Designing an antibody against a DUF5666 domain

Target, a DUF5666 domain-containing protein from an Acidobacteria bacterium: MKRLTANLLTILLLAGLSFALQETANAATFKGEIMDSPCAAMGSHDKGFGMTHTTTAKECTLACVSMMNGKFMLYDAAKKTAYELDDQEKAKGFAGEKVTISGTLNSKTTILKVAKIEASK

Starting antibody Fv: VH: QVQLVQSGAEVKKPGSSVKVSCRASGGTSSLNRWSWVRQAPGQGLEWMGGILSRFDVTHYAQKFQGRVTITADASTSTAYMELSSLRSEDTAVYYCARLDIGPPPNFGEPPLARYYWGQGTLVTVSS VL: AIRMTQSPSSVSASVGDRVTITCRASQSINNRLAWYQQKPGKAPKLLIYSASTLQSGVPSRFSGSGSGTDFTLTISSLQPEDFATYYCQQEYRYPYTFGPGTKVDIK

This is the structural model for those sequences.
């Protein structure tokens, strides 16, 4: 009868520790521009400016997401790679800006789970 | 059809402010960019500034920076331009313009763009 | 700010004439150029945007060409209602500067 109580306590502690480790173990730093998915696919705003009659990266990004069924992406120009962001509302606040994102990249979906977005220089 | 109707002519003293309104007839779900353009008597067109109203993104010509404020109210489809510290050289007709950008009407087509202009508002600055 | 110039400042022409107006930008503006027509006491009317795209409802006798720094508005056969002042405007960078205008008068 004393064997069941020890096993239950061990399972609960392991489950609680696994959740805590999972949340803290995977964050990394990503740098790039918050860009709309159509422009990120092309690596520039050049065509987006003409299509949306806009002039700045912020305007183009906001217009293309709003009008073209686009998503906010983190575009890394050095790697020519775009990451879809799970937190679209937080990304909207940084449209067209260079940022540093703390988060977790899902290797299967390539969606970046955002913990924090900060403006970069 | 969208029409832009501006507030009436104004006579102002130097050092005062003016606020011109521009109301669009008809609602739209399109993205709207308002612009304000002025024309002094016998002179050309001068872009003052604009607002991408859904996102509250504003830009002003450097010449007017610090004296001009452009706002828009989506609930009334109205844009405003306020110019402070008026001088005699601010005597002009003030135009509002709006670019409406809608989604493509069909898959693979470019976005729709429609341009509208108000009738103009004469602002006279004299002592 | 991007400076816009126009040539000529005025032209006298007859109905049926071909009229060509040029606009030059102080730096490349790609194709981000508009042409406006304005008659006395009236608001400007957009004719052409993106250098060569004709606005809906504008007669096909109007055409635009060019890219980079040099742009042209052409009226292939001038009509009585075309006597006006014509302005170019760039939308490449803020502020969206206008050219000084070209007045087209009856000869």
């Amino acid at each position: 009868m004393k064997r069941l109580t020890a096993n239950l306590l061990t399972i609960l502690l392991l489950a609680g520790l696994s959740f805590a480790l999972q949340e803290t173990a995977n964050a990394a730093t990503f740098k790039g521009e918050i860009m709309d998915s159509p422009c990120a696919a092309m690596g520039s705003h050049d065509k987006g400016f003409g299509m949306t009659h806009t002039t700045t990266a912020k305007e183009c990004t906001l217009a293309c997401v709003s009008m073209m069924n686009g998503k906010f992406m983190l575009y890394d120009a050095a790697k020519k790679t775009a990451y879809e962001l799970d937190d679209q509302e937080k990304a909207k606040g940084f449209a067209g800006e260079k940022v540093t994102i703390s988060g977790t990249l899902n290797s299967k979906t390539t969606i970046l789970k955002v913990a924090k977005i900060e403006a970069s220089k | 059809q969208v029409q832009l109707v501006q507030s009436g002519a104004e006579v102002k003293k130097p050092g005062s402010s003016v606020k011109v309104s521009c109301r669009a007839s008809g609602g739209t779900s399109s993205l709207n960019r308002w612009s304000w353009v002025r024309q002094a008597p016998g002179q050309g067109l001068e872009w003052m500034g604009g607002i991408l109203s859904r996102f509250d993104v504003t830009h002003y010509a450097q010449k007017f920076q610090g004296r001009v404020t452009i706002t828009a109210d989506a609930s009334t489809s109205t844009a405003y331009m306020e110019l402070s510290s008026l001088r005699s050289e601010d005597t002009a007709v003030y135009y509002c313009a709006r670019l409406d950008i809608g989604p493509p009407p069909n898959f693979g087509e470019p976005p729709l763009a429609r341009y509208y202009w108000g009738q103009g508002t004469l602002v006279t600055v004299s002592s | 700010a991007i400076r816009m110039t126009q040539s000529p400042s005025s032209v006298s022409a007859s109905v049926g004439d071909r009229v060509t107006i040029t606009c030059r930008a102080s730096q490349s503006i790609n194709n981000r150029l508009a042409w406006y027509q304005q008659k006395p006491g009236k608001a400007p009317k957009l004719l052409i945007y993106s250098a060569s795209t004709l606005q809906s409802g504008v007669p096909s006798r109007f055409s635009g060409s060019g890219s980079g720094t040099d742009f042209t508005l052409t009226i292939s056969s001038l009509q009585p209602e075309d006597f006006a002042t014509y302005y170019c405007q760039q939308e490449y960078r803020y502020p969206y500067t206008f050219g000084p205008g070209t007045k087209v008068d009856i000869k």

The site comprises helical residues between Pro38 and Met68 and a loop running from His53 to Thr56. Antibody residues carry H: for the heavy chain or L: for the light, numbered sequentially along each; unprefixed residues are the target's. All structures and binding effects here are computed, not measured. Each variant is compared with the reference, the best design so far.

We begin with H:P111R, at a CDR-H3 proline that rests on Met51. Once it is in the sequence, predicted affinity is lower. Arginine still reaches Met51, so the contacts do not explain the loss; proline may help shape the loop.

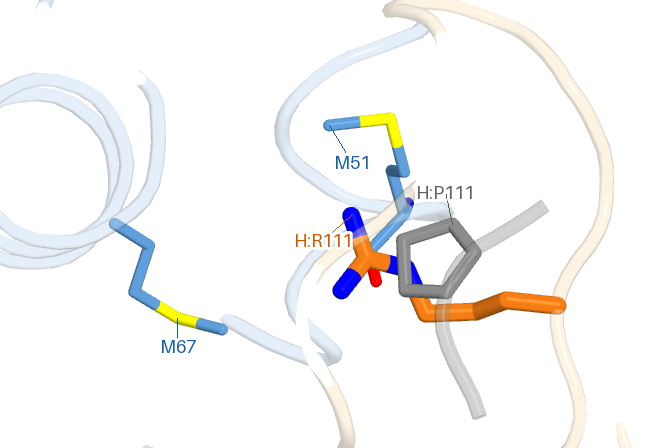
H:P111R near Met51 and Met67, with the old binder laid onto the new pose, the old side chain gray, the new orange and target residues blue. Here and below, any dashes link polar atoms that lie close in one sampled model; a bond that most other predictions lack is treated as absent in the text.

H:P104L changes another CDR-H3 proline, which touches Met68. In this variant, modelled recognition is essentially intact. Leucine reaches both Met67 and Met68, a plausible hydrophobic match, but the extra contact does not displace the reference.

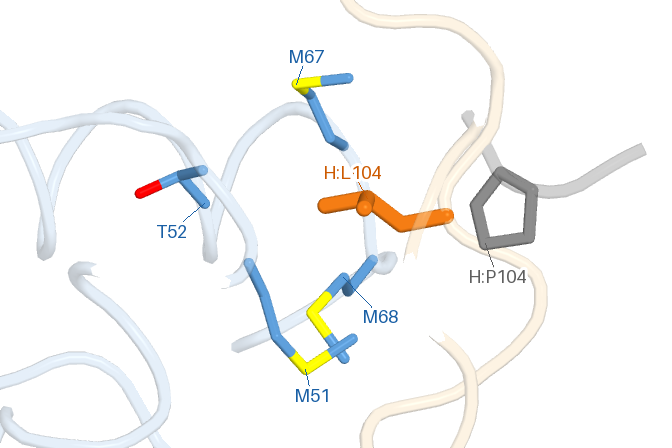
H:P104L with Met51, Thr52, Met67 and Met68.

Next is H:L31M + L:Y94W. H:Leu31 lies against Ala63 and Met67, while L:Tyr94 covers Thr55, Thr56 and Glu59 and hydrogen-bonds to the last. The pair leaves a much weaker predicted binder, with no reliable pose. Tryptophan is bulkier and lacks tyrosine's hydroxyl, but either mutation could be responsible.

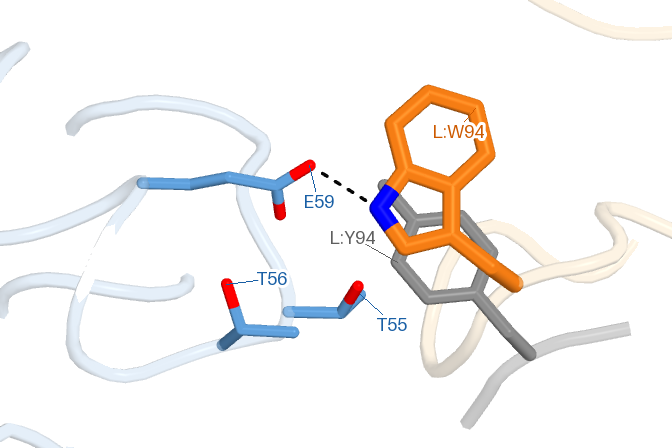
L:Y94W with Thr55, Thr56 and Glu59.

In H:L99F + L:R32A + L:R93Y, the original residues respectively contact His53, hydrogen-bond to the Thr54 backbone and graze Thr55. For this variant, computed binding strength shrinks sharply. Its placement is uncertain; crowding at His53 and the loss of arginine's hydrogen bond are both possible causes.

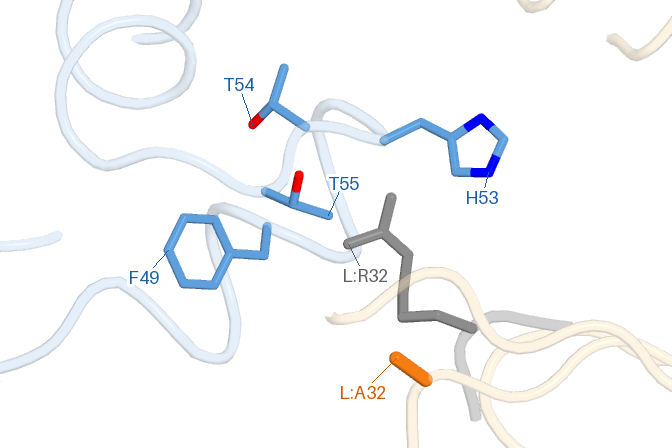
L:R32A with Phe49, His53, Thr54 and Thr55.

H:F55L + H:V57K + H:H59L alters CDR-H2, where H:Phe55 meets Leu62 and Lys92, H:Val57 meets Lys58, and H:His59 hydrogen-bonds to Glu59. In silico, the combination should greatly lower affinity. No dependable complex emerges. The new lysine might repel Lys58, and leucine cannot replace histidine's hydrogen bond.

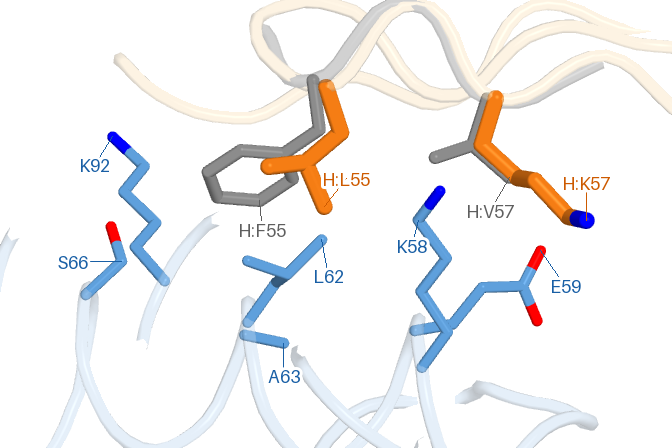
H:F55L + H:V57K laid onto the earlier design's pose, near Lys58, Glu59, Leu62 and Lys92.

Now consider H:R54K + L:E91S. H:Arg54 hydrogen-bonds to Ser66, and the backbone of L:Glu91 to Thr55. With both mutations in place, predicted affinity is higher, and this becomes the reference. Both bonds survive and L:Arg32 gains contact with Phe49, although H:His59 loses its bond to Glu59 in this model. Removing a carboxylate beside the target loop may help, but neither mutation is tested alone.

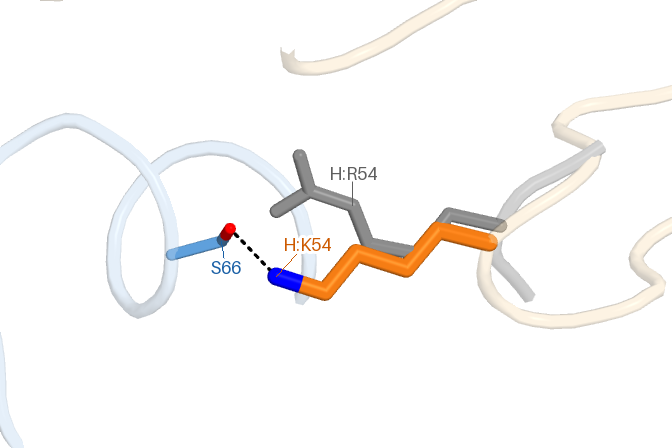
H:R54K with Ser66.

H:F55A + H:A113R replaces the ring against Leu62 and Lys92 and a small CDR-H3 residue against His53. Modelled recognition is far poorer. Arginine hydrogen-bonds to His53 and the Gly50 backbone, but alanine retains only Leu62. The H:Lys54 bond to Ser66 also goes, as do the contacts of L:Arg32 with Phe49 and L:Tyr49 with His53. New hydrogen bonds apparently cannot compensate for the disturbed fit.

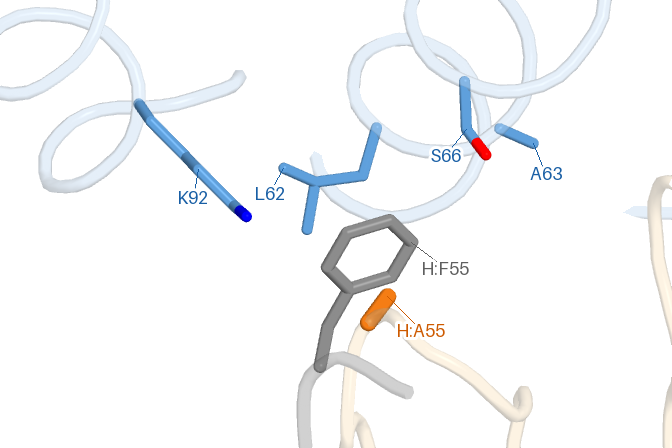
H:F55A with Leu62, Ala63, Ser66 and Lys92.

L:Y92S shortens a CDR-L3 residue that only brushes Thr55. It leaves about as good a predicted binder, and the reference stands. Serine is equally peripheral, suggesting that the ring contributes little.

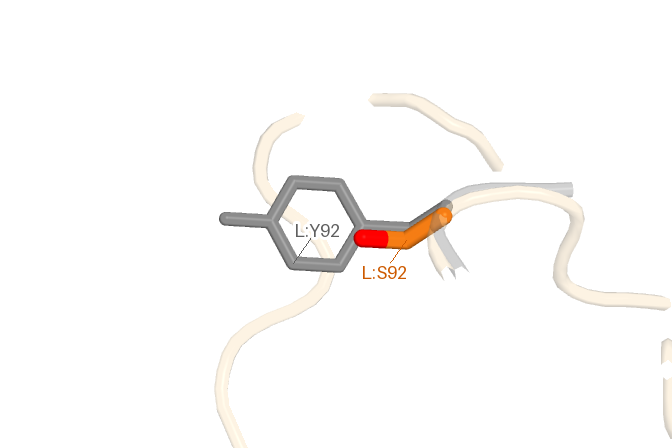
L:Y92S, with no target residue close enough to be drawn.

L:Y94F + L:Y96L removes two CDR-L3 hydroxyls: L:Tyr94 hydrogen-bonds to Glu59, and L:Tyr96 both bonds to and leans on Thr55. Computed binding strength shrinks. Phenylalanine keeps the packing without the bond, while leucine scarcely reaches Thr55. Despite a new bond from L:Arg32 to the Thr55 backbone, this polar patch seems to prefer the tyrosines.

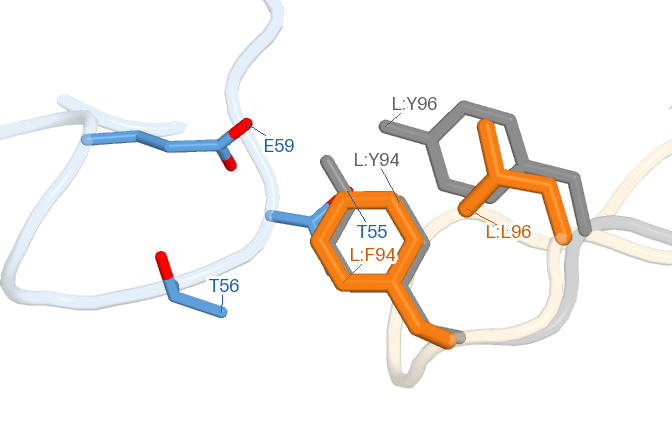
L:Y94F + L:Y96L with Thr55, Thr56 and Glu59.

H:R33W + L:R32W + L:S91T changes residues that hydrogen-bond to the His53 backbone, the Thr54 backbone and Thr55, respectively; L:Arg32 also touches Phe49. In silico, affinity should fall steeply. The pose cannot be trusted, but rigid indoles are probably poor substitutes for flexible arginines reaching toward backbone oxygens.

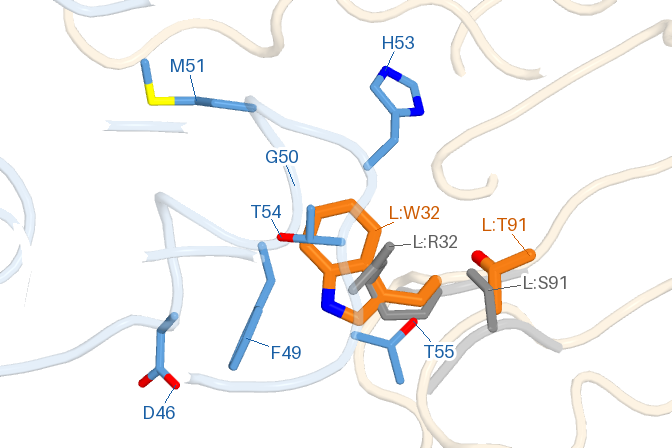
L:R32W + L:S91T laid onto the earlier design's pose, near Phe49, His53, Thr54 and Thr55.

H:G108D adds a side chain at a CDR-H3 position with no consistent target contact. Once it is present, predicted affinity is higher, giving a new reference. Aspartate forms a salt bridge with Lys47, and this charge pairing probably helps. Packing shifts too: H:Pro104 gains Met51, and H:Phe55 takes over Ala63 from H:Leu31.

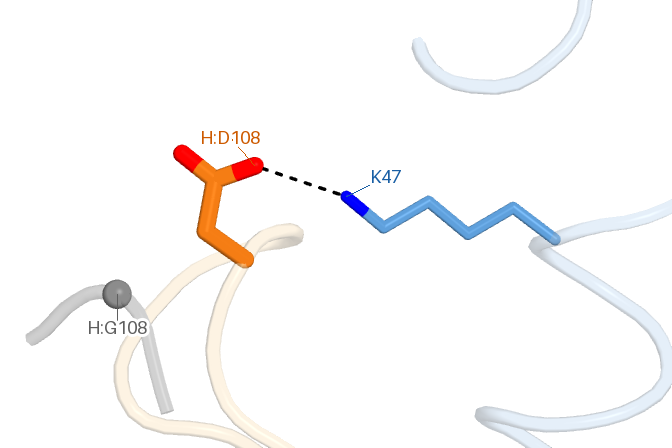
H:G108D with Lys47, the old binder laid onto the new pose.

L:Y92H + L:Y96I revisits the tyrosine that grazes Thr55 and the one that hydrogen-bonds to it. In this variant, modelled recognition is poorer. Both replacements make only glancing contact with Thr55. Since position L:92 tolerates serine, the loss of L:Tyr96 is the likelier cause.

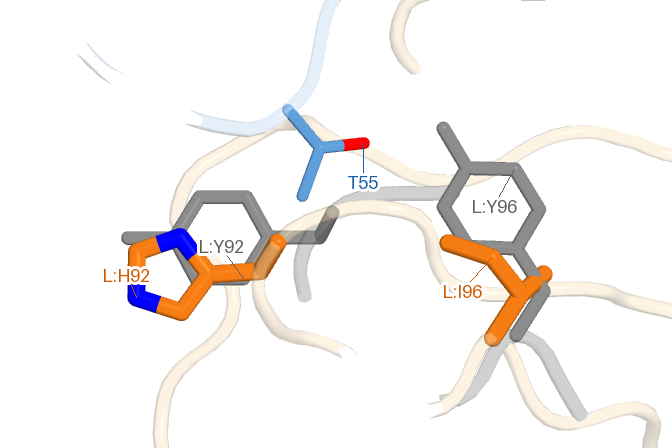
L:Y92H + L:Y96I with Thr55.

H:H59Y + H:D108G replaces the histidine, which in the current reference again bonds to Glu59, and the aspartate paired with Lys47. This leaves a weaker predicted binder. Tyrosine bonds to Thr56 and lies against Thr56 and Glu59, while glycine offers no lasting contact. Undoing the helpful aspartate could explain the loss, so tyrosine's own effect remains unclear.

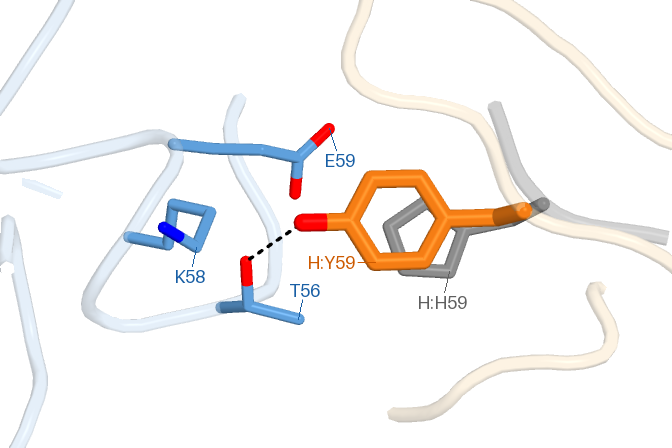
H:H59Y with Thr56, Lys58 and Glu59.

H:K54R + H:I101V restores arginine at the Ser66 contact and trims a CDR-H3 isoleucine touching His53 and Met67. Computed binding strength persists at roughly the same level, and the reference is kept. Arginine maintains the hydrogen bond, while valine holds only His53. Either basic side chain seems able to serve Ser66.

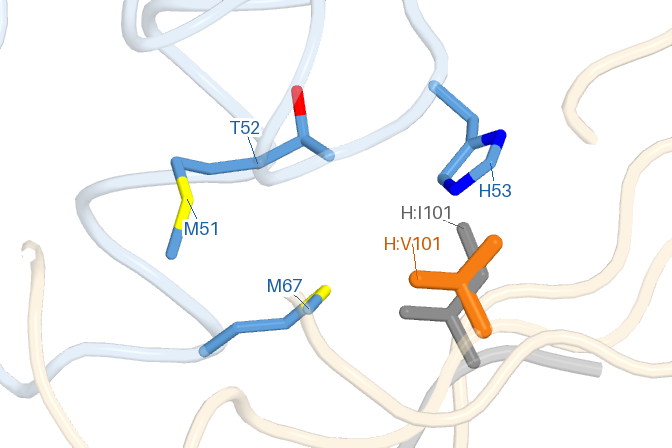
H:I101V with Met51, Thr52, His53 and Met67.

H:I101V + H:P104M + H:A113V combines that trim with changes to the proline, now touching Met51, Met67 and Met68, and the alanine against His53. In silico, the trio should raise affinity, and it becomes the reference. Methionine keeps proline's partners and adds Thr52; H:Val101 touches Met67 and H:Val113 touches His53. A flexible nonpolar chain plausibly suits this methionine-rich surface, although the credit belongs to the set.

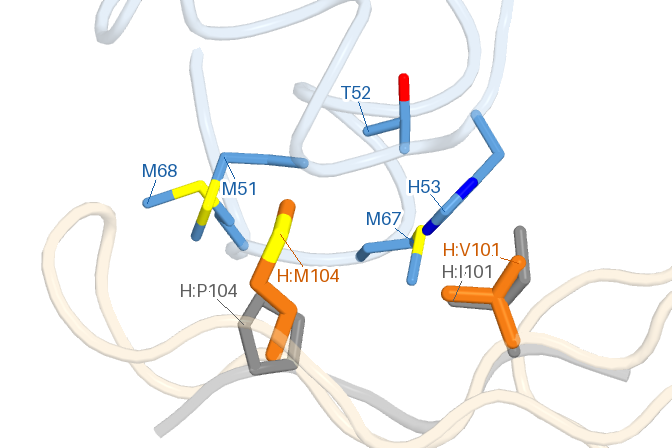
H:P104M + H:I101V with Met51, Thr52, His53, Met67 and Met68.

In H:F55Y + H:V101Y + L:S50T, the outgoing phenylalanine contacts Leu62, Ala63 and Ser66, the valine contacts Met67, and the serine skims His53. With these mutations, predicted affinity is lower. H:Tyr55 bonds to the Leu62 backbone and H:Tyr101 to the Thr52 backbone, while threonine makes no regular contact. However, Glu59 loses its salt bridge with H:Arg33 and its bond to H:His59, and H:Met104 loses Thr52. The added bulk may displace more useful interactions.

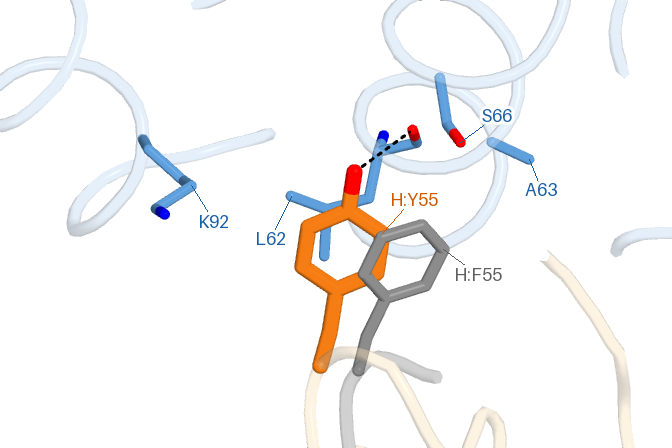
H:F55Y with Leu62, Ala63, Ser66 and Lys92.

The best design overall carries H:R54K + H:I101V + H:P104M + H:G108D + H:A113V + L:E91S. It is predicted to bind far better than the starting antibody, with a confidently modelled interface.

Its sequences are: VH: QVQLVQSGAEVKKPGSSVKVSCRASGGTSSLNRWSWVRQAPGQGLEWMGGILSKFDVTHYAQKFQGRVTITADASTSTAYMELSSLRSEDTAVYYCARLDVGPMPNFDEPPLVRYYWGQGTLVTVSS VL: AIRMTQSPSSVSASVGDRVTITCRASQSINNRLAWYQQKPGKAPKLLIYSASTLQSGVPSRFSGSGSGTDFTLTISSLQPEDFATYYCQQSYRYPYTFGPGTKVDIK

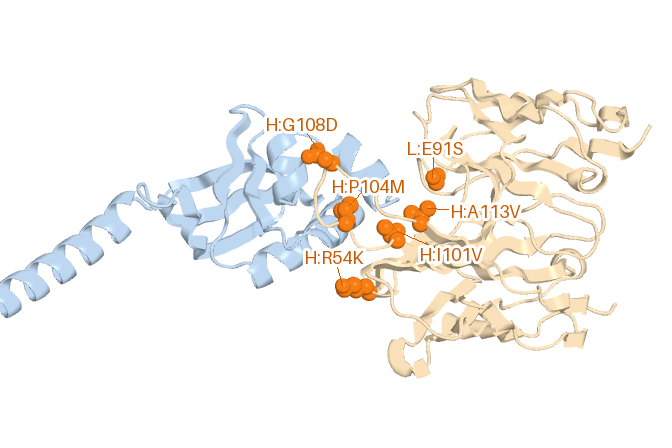
The final complex, with the target pale blue, the binder pale orange and side chains that differ from the start as orange spheres.

What does this target want? Over Met51, Met67 and Met68, the predictions favor nonpolar CDR-H3 side chains: valine at H:101, methionine at H:104 and proline at H:111. The unmutated H:Phe107 also packs extensively in the final model, against Pro38, Met42, Cys64 and their neighbors. Aspartate is favored at H:108, near Lys47, although its salt bridge is not among the final model's contacts.

Around His53, the predictions favor modest aliphatic residues at H:99 and H:113. The threonines and Glu59 call for polar partners: tyrosines at L:94 and L:96, arginines at L:32 and H:33, and histidine at H:59, with serine at L:91 bonding through its backbone. Along the adjoining helix, they favor leucine at H:31, phenylalanine at H:55 and a basic residue at H:54.

Avoid arginine at H:111 and, on the less direct evidence of combined mutations, stripping the hydroxyls from L:94 and L:96, replacing H:Phe55, or substituting the loop-contacting arginines. Added hydrogen bonds do not ensure better predicted binding when established contacts are lost.